# A helical minibinder against a DUF4252 domain

The starting design was a 75-residue minibinder that laid its third and fourth helices across strands and a helix of its target, a DUF4252 domain-containing protein from a Cyclobacteriaceae bacterium. All structures and effects on binding described here were computed, not measured.

Target sequence: MKFTVTIALVFQWSAFVLAQGNPIMTPEEMIELIPKKIEGFNLAEQHKGRMMKIGTLSYSMVERSFSKNKRKVTILLFDYNNAPIMYRQATGKWQSQPDEESDTLIDRSFLYEDNQGREYYRKFTNSSQIFLGINNRFYLMLTGEGVESETLHAILRLFPLSAFLQQTDFTNAKHR

Starting binder sequence: EVVELSAEEAREAAKKYFRGDIPLKGITKETLKNMSSKTLIQLLGLIFASGYSFDKNEEIVEEIIEILEEKLKRQ

Modelled complex:
Amino acid sequence: MKFTVTIALVFQWSAFVLAQGNPIMTPEEMIELIPKKIEGFNLAEQHKGRMMKIGTLSYSMVERSFSKNKRKVTILLFDYNNAPIMYRQATGKWQSQPDEESDTLIDRSFLYEDNQGREYYRKFTNSSQIFLGINNRFYLMLTGEGVESETLHAILRLFPLSAFLQQTDFTNAKHR
Amino acid sequence: EVVELSAEEAREAAKKYFRGDIPLKGITKETLKNMSSKTLIQLLGLIFASGYSFDKNEEIVEEIIEILEEKLKRQ
Repeated sequence: MKFTVTIALVFQWSAFVLAQGNPIMTPEEMIELIPKKIEGFNLAEQHKGRMMKIGTLSYSMVERSFSKNKRKVTILLFDYNNAPIMYRQATGKWQSQPDEESDTLIDRSFLYEDNQGREYYRKFTNSSQIFLGINNRFYLMLTGEGVESETLHAILRLFPLSAFLQQTDFTNAKHR
Repeated sequence: EVVELSAEEAREAAKKYFRGDIPLKGITKETLKNMSSKTLIQLLGLIFASGYSFDKNEEIVEEIIEILEEKLKRQ
């Protein structure tokens, strides 16, 4: 009886503490971090978004697409501020993966304004992807169909990285 | 009964999935149910990392999330 009461009080306190997690942006907030216009392309359909809670973890994601003729660019942005294992899964192996540059494929690490990235480009199909991890929180993916890797790098420069950093600075400062 | 993917297995699965060599819709519900919550979260992260699209991956992602929610409710 005495031992059981002590355990119950500990569980109540632990459950109350575990109910709080790191804040994440909504898809509606995240879409404001994604370019609304890309030169040479038209905004395709309405953007799509998901906000999900899985136990104590949560994430938010948004997708926006652009197209013209047979070319398409798809942008995916994730807020992993409350899902650090998913951020590490997406970004953690880039530096240990061998780089490859051949007549048919580019698959290599890069840095962009001190953010770790990875790029894929399949030359025969003109298929490209760029991935970027921002401040251990945001995971950004650009996918190009009929689009060269250089074009995706140019599109990456349209993103307001300072706005991403402002979100990270406020959030991290509160939880230190 | 918990199945975990090694880092190398996860990377190879992501590469094969991204190339279309192994469709994720071939993974059985039984296999997913035998995975730990940690492994399922890792798998979900790899699907997102390897070129997720709402139009292409929604069914397998929804299945994984449903199984995760059920496992976490029993805790």

On binder helix 3, Ile41 met target Leu57, Gln42 met target Gln89, Phe48 sat among target Tyr59, Phe78 and Met86, and Ala49 lay against target Ala90 and Tyr139. On helix 4, Phe54 covered the strands around target Arg50 and Met61, and Asp55 paired with target Lys48. Farther along, Ile65 touched target Met52, while Leu68 and Leu72 shared target Ile54. From helix 1, Phe18 reached target Gln129.

## The connecting loop and helix 4

The first variant combined G51N and I65A, and predicted binding improved. Loop residue Gly51 had only grazed target Gln129 and Met141, whereas asparagine could hydrogen-bond to Gln129. Ala65, though smaller, still reached target Met52, and a backbone hydrogen bond to target Tyr139 passed from binder Ala49 to Phe48. Either substitution could have helped, and both entered the working design.

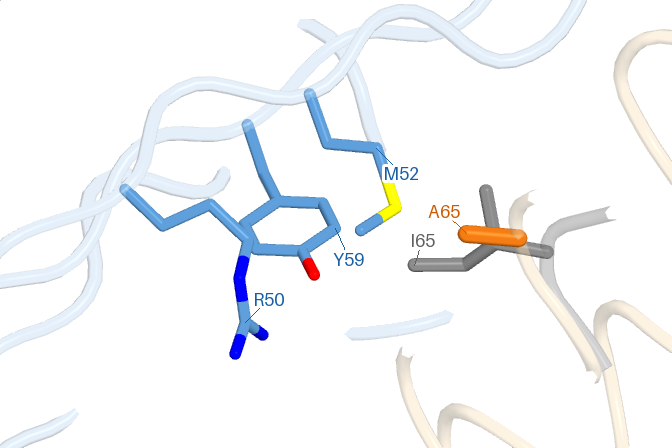
I65A beside target Arg50, Met52 and Tyr59, with the old side chain gray, the new one orange and target residues blue. Throughout, dashed lines are the polar contacts of just the one model drawn; the description keeps to bonds found in a majority of the models.

With F54P and L68F, computed binding fell sharply. Phe54 had covered the target strands and hydrogen-bonded through its backbone to target Glu63, while Leu68 had rested on target Ile54. The variant could not be placed reliably. Proline lacks both an aromatic ring and a backbone NH, a plausible cost, though extra bulk at 68 may also have mattered.

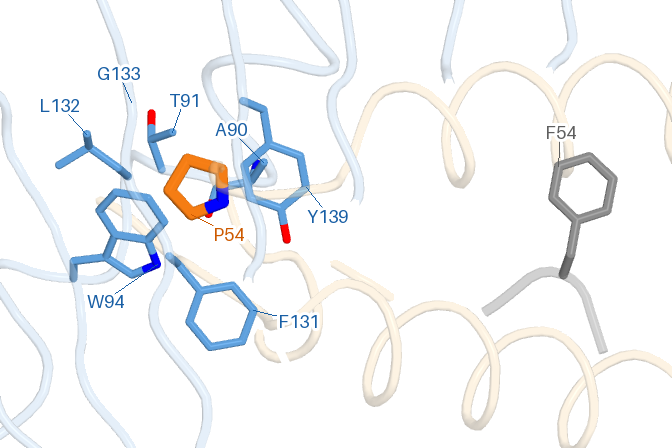
F54P laid onto the earlier pose, with target Ala90, Trp94, Phe131 and Tyr139.

R19A, A49L, L68D and L72V together made the modelled interaction much weaker. Binder Arg19 had leaned on target Tyr120, Ala49 on target Ala90, and both leucines on target Ile54. No dependable pose emerged, but a carboxylate would be an unlikely partner for that hydrophobic side chain.

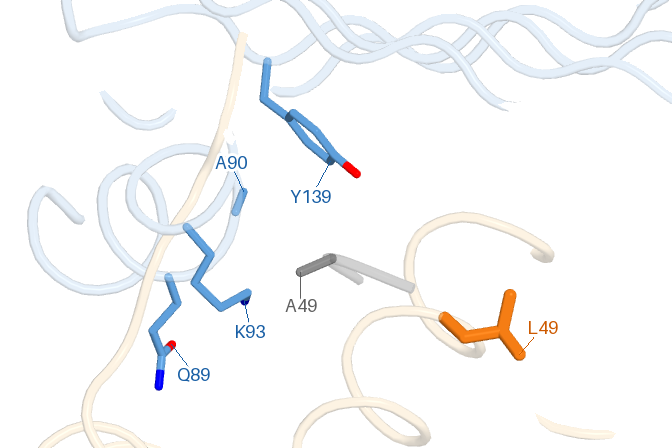
A49L overlaid on the earlier pose, near target Gln89, Ala90 and Tyr139.

## Helix 3 and its neighbours

Pairing L44I with S50T greatly reduced predicted binding. Binder Leu44 had contacted target Met86, and Ser50 had skimmed target Phe131, Tyr139 and Met141. Both replacements branch near the backbone, but the new pose was uncertain, and the old contacts do not explain so large a loss.

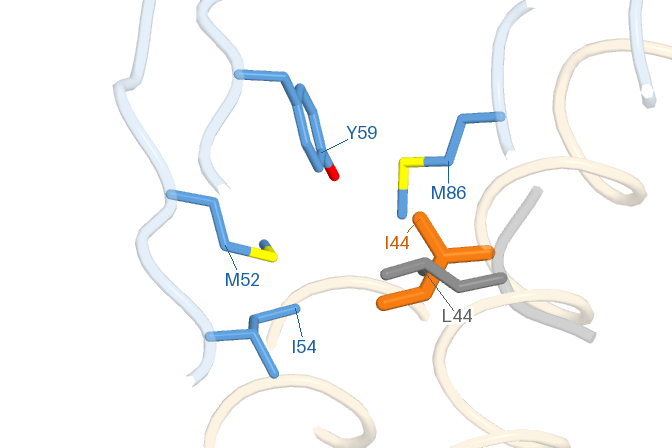
L44I with target Met52, Ile54, Tyr59 and Met86.

G45Q with F48A sent computed binding far down. Alanine removed the ring that had nestled among target Tyr59, Phe78 and Met86, while glutamine added length where Gly45 had faced target Met86 and Gln89. Without a trustworthy pose, lost packing and crowding both remained possible causes.

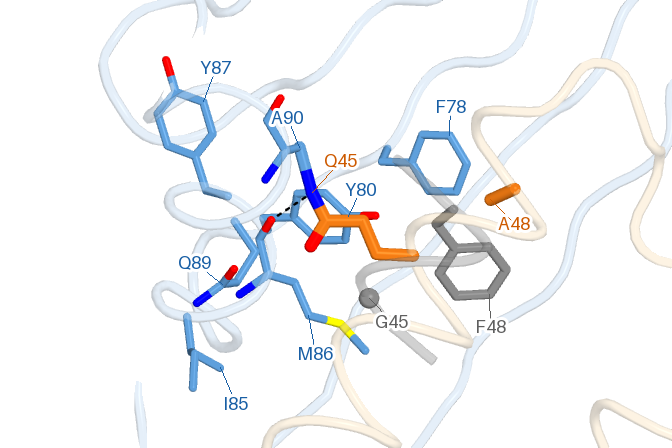
F48A and G45Q near target Phe78, Tyr80, Met86 and Gln89.

Next came Y52V and L68I, and the modelled interaction weakened greatly. In the working design, Tyr52 lay against target Leu76 and Leu68 against target Ile54. The variant found no convincing placement; valine may have been too short, or isoleucine the wrong shape.

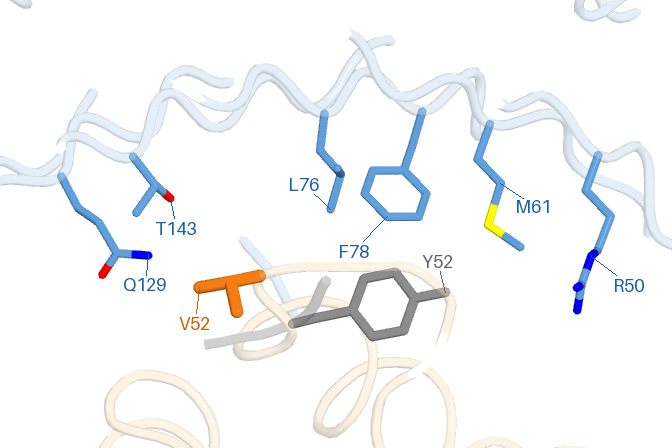
Y52V with target Met61, Leu76, Phe78 and Thr143.

A49K and Y52L left predicted binding much reduced. They put a long, charged chain where Ala49 had met target Ala90 and removed the binder ring beside target Leu76. Crowding at 49 was plausible, but the pose was too uncertain to show it.

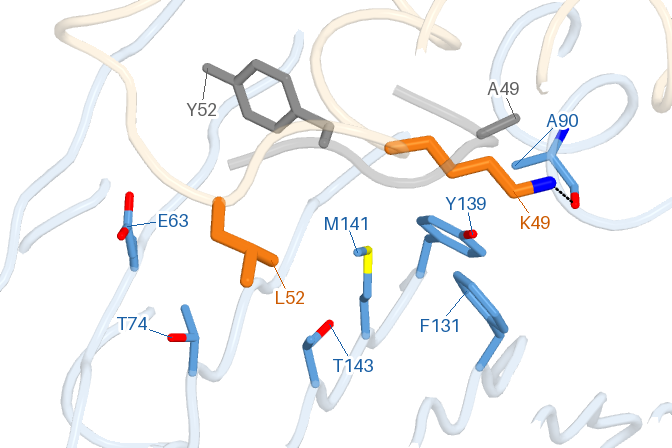
A49K and Y52L among target Ala90, Tyr139, Met141 and Thr143.

When F48N, S50T, F54W and E69R were combined, computed binding went up. The binder shifted, and Asn48 stayed against target Phe78 while hydrogen-bonding to target Tyr59, whose hydroxyl makes this aromatic patch partly polar. Trp54 retained the contacts with target Arg50 and Met61 and the backbone bond to Glu63. Arg69 hydrogen-bonded to the backbone of target Lys53, where glutamate had found no steady partner. Thr50 made only glancing contact.

Binder Ala49 regained its bond to target Tyr139, and Tyr52 moved from target Leu76 to Thr143. Meanwhile, Asn51 lost its bond to target Gln129 and Ala65 left target Met52. All four substitutions were carried forward, with their separate contributions unresolved.

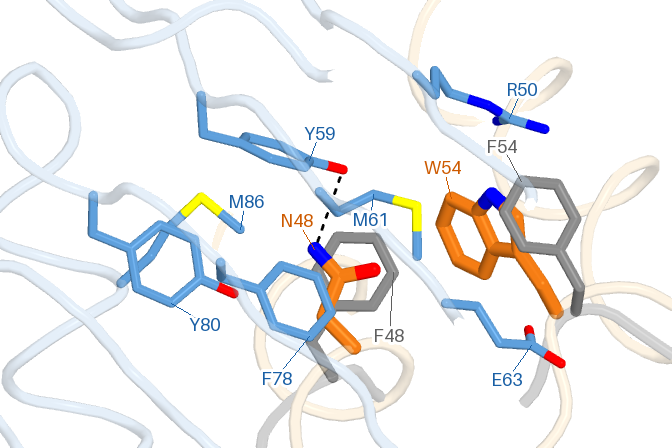
F54W and F48N with target Arg50, Tyr59, Met61, Glu63 and Phe78.

The combination of K15S, Q42L, A49V and R69I sharply reduced predicted binding. Binder Lys15 had merely brushed target Gln97, but Gln42 had rested on target Gln89, and isoleucine could not reproduce the Arg69 side-chain bond to target Lys53. No reliable pose resulted. Valine also added bulk near target Ala90 and Tyr139, again suggesting limited room at 49.

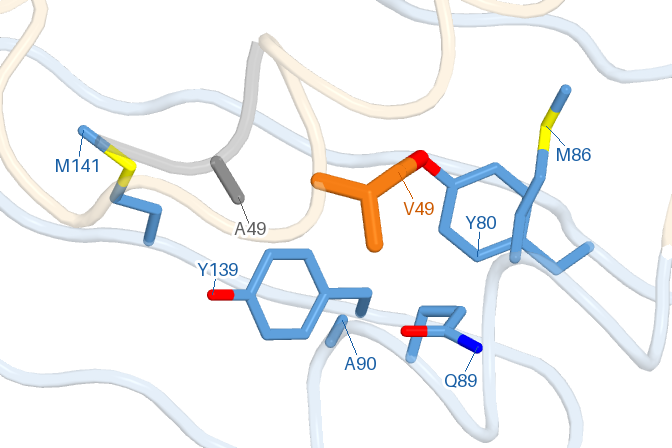
A49V near target Ala90, Tyr139 and Met141.

## Contacts along the target strands

W54Y with L72W made the modelled interaction far weaker. Tyr54 preserved tryptophan's contacts with target Arg50, Met61 and Glu63, whereas Trp72 lay on target Gly55 and Thr56 instead of Ile54. Losing that hydrophobic partner may have been costly, although the smaller ring at 54 could also have contributed.

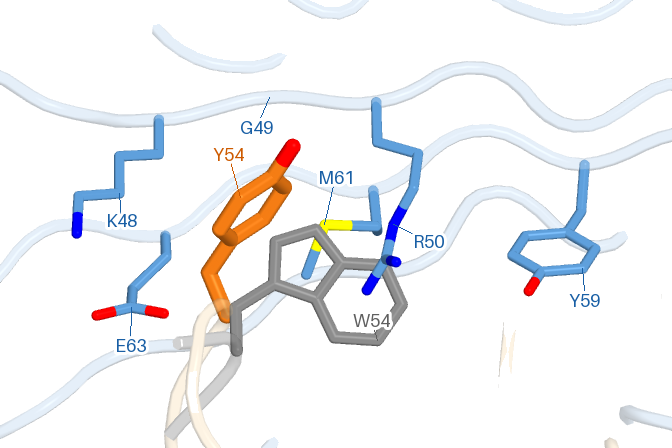
W54Y beside target Arg50, Met61 and Glu63.

After N48D and D55L, computed binding dropped steeply. Aspartate resembles asparagine in shape, but brought a charge to the site by target Tyr59 and Phe78 and gave up the amide's hydrogen-bond donor. Leu55 could not keep the salt bridge to target Lys48. Either change might account for a variant with no well-defined placement.

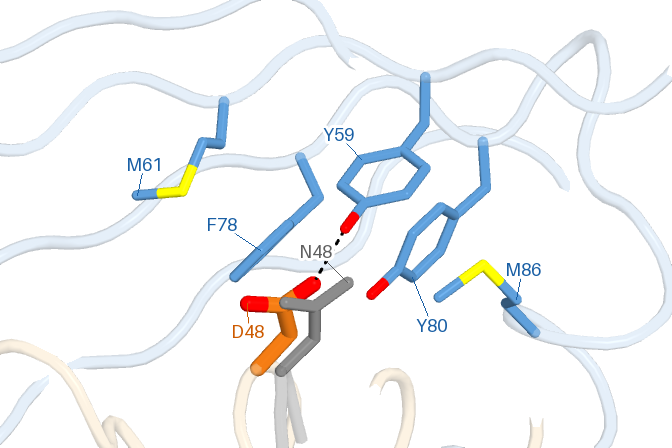
N48D with target Tyr59, Phe78 and Tyr80.

For N48Y plus W54E, predicted binding was heavily reduced. Tyrosine replaced the compact amide bonded to target Tyr59, and glutamate removed the broad ring over target Arg50 and Met61. The pose was unresolved, but any attraction to that arginine apparently did not offset the losses.

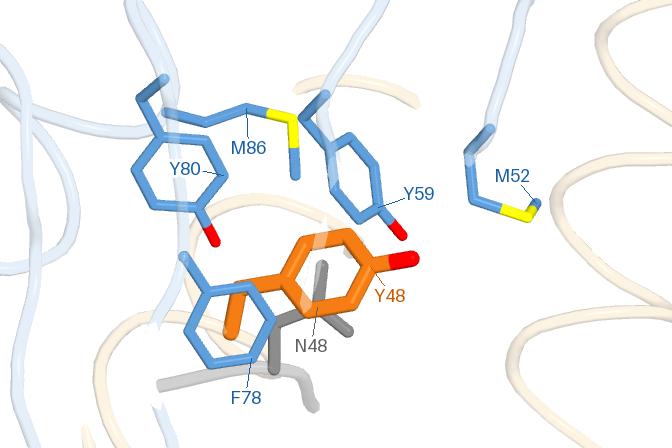
N48Y laid onto the earlier pose, among target Tyr59, Phe78, Tyr80 and Met86.

## The target helix and adjoining strands

Q42S and L68M lowered computed binding. Ser42 formed side-chain and backbone hydrogen bonds with target Gln89, where glutamine had simply packed, and Met68 kept the contact with target Ile54. These contacts do not explain the decline, and they show that added hydrogen bonds need not mean a better prediction.

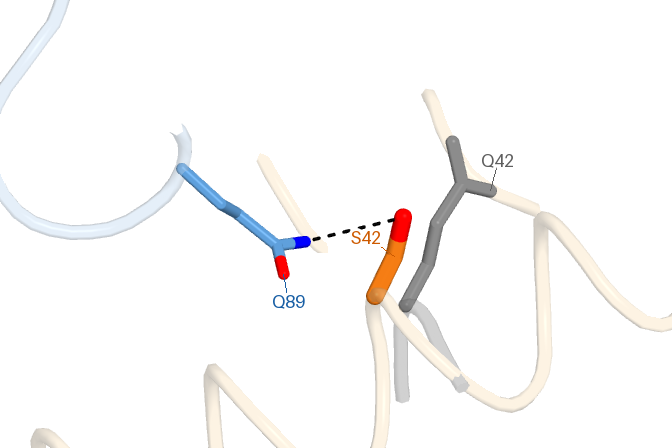
Q42S beside target Gln89.

With F18L, L44I, N51D and L72R, the modelled interaction got weaker. Ile44 still met target Met86, and Asp51 gained a hydrogen bond to target Gln129. However, Leu18 lost the ring's contact with target Phe131, and Arg72 lay on target Gly55 rather than Ile54. Binder Tyr52 and Glu62 also stopped packing against target Thr143 and Arg50, respectively. The lost packing probably outweighed the new bond.

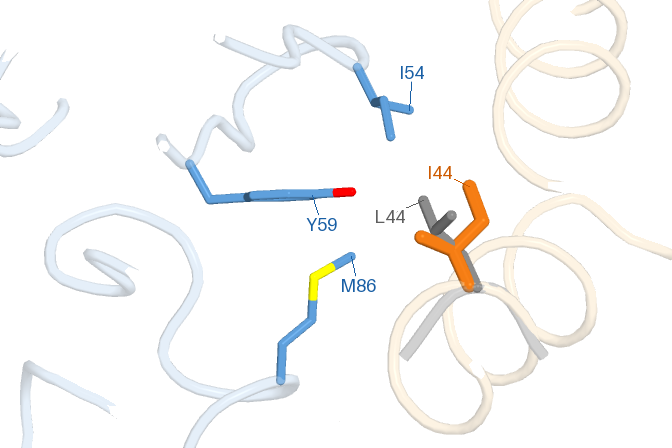
L44I near target Ile54, Tyr59 and Met86.

G45A and E58M improved predicted binding. Alanine's methyl group settled against target Met86 and Gln89, which glycine had scarcely reached; unlike the earlier glutamine, it may have fitted the available space. Met58 traded a salt bridge with target Arg50 for nonpolar contact with target Met61. As the pose shifted, binder Asn48 gained a hydrogen bond to target Tyr80 and Trp54 packed against target Glu63, while Glu62 lost its packing against target Arg50. Both substitutions joined the working design.

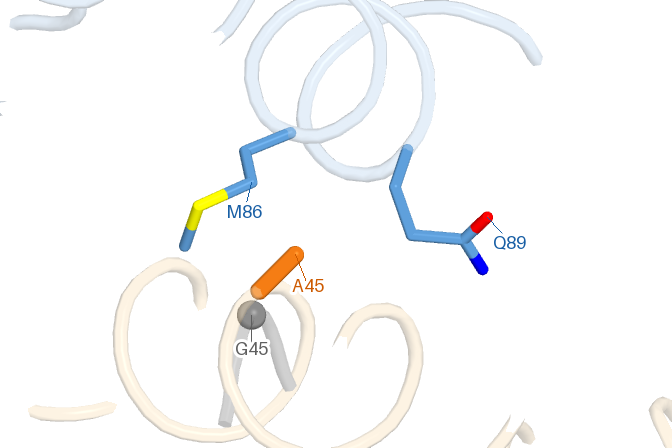
G45A with target Met86 and Gln89.

On adding N57K and E62D, computed binding rose. Lys57 lightly touched target Met61 and Leu76, where asparagine had made no steady contact. The shorter Asp62 kept the salt bridge to target Arg50 but left target Met52. The binder shifted again, bringing Val61 onto target Met52 and Ile41 onto target Ile85 and Met86, while Leu44 left target Met86 and Asp55 lost its bridge to target Lys48. The gain may have come from this repacking, and both substitutions were kept.

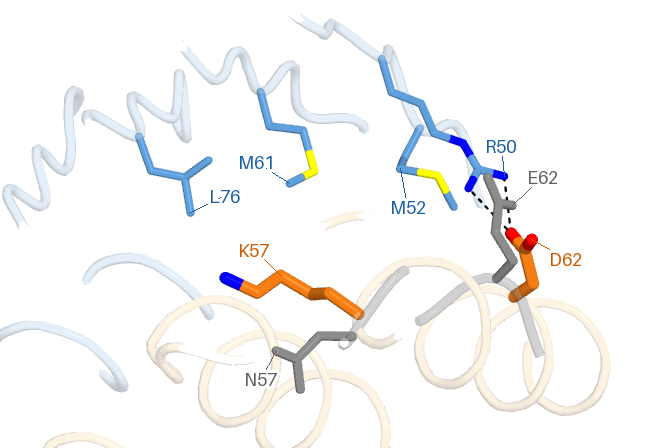
E62D and N57K near target Arg50, Met52, Met61 and Leu76.

## The whole interface

That last variant was the best overall, with predicted binding far stronger than at the start and a confidently modelled interface. It carried G45A, F48N, S50T, G51N, F54W, N57K, E58M, E62D, I65A and E69R.

Final binder sequence: EVVELSAEEAREAAKKYFRGDIPLKGITKETLKNMSSKTLIQLLALINATNYSWDKKMEIVDEIAEILREKLKRQ

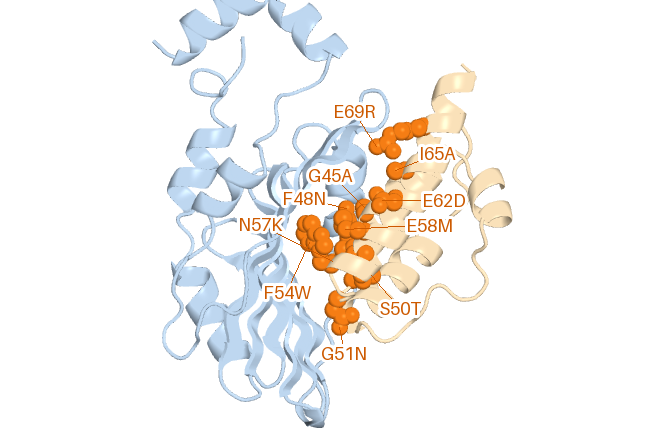
The final complex, with the target pale blue, the binder pale orange and side chains that differ from the start as orange spheres.

Since no substitution was tested alone, the preferences at each position are inferences. On binder helix 3, the predictions favored hydrophobic Ile41 against target Leu57, Ile85 and Met86, with Gln42 and Leu46 against target Gln89 and small alanines at 45 and 49. At 48, they favored a compact neutral amide bonding to target Tyr59 and Tyr80. On helix 1, aromatic Phe18 covered target Phe131.

On helix 4, they favored a broad aromatic at 54 and methionine at 58 over target Arg50 and Met61, valine at 61 on target Met52, and an acid at 62 paired with target Arg50. Binder Ala65, Leu68, Arg69 and Leu72 gathered around target Ile54, with the arginine also bonding to the backbone of target Lys53.

The predictions disfavored variants that enlarged binder Ala49, put a long side chain at 45 or alanine, aspartate or tyrosine at 48, removed the aromatic rings at 18, 52 or 54, or replaced the leucines at 68 and 72.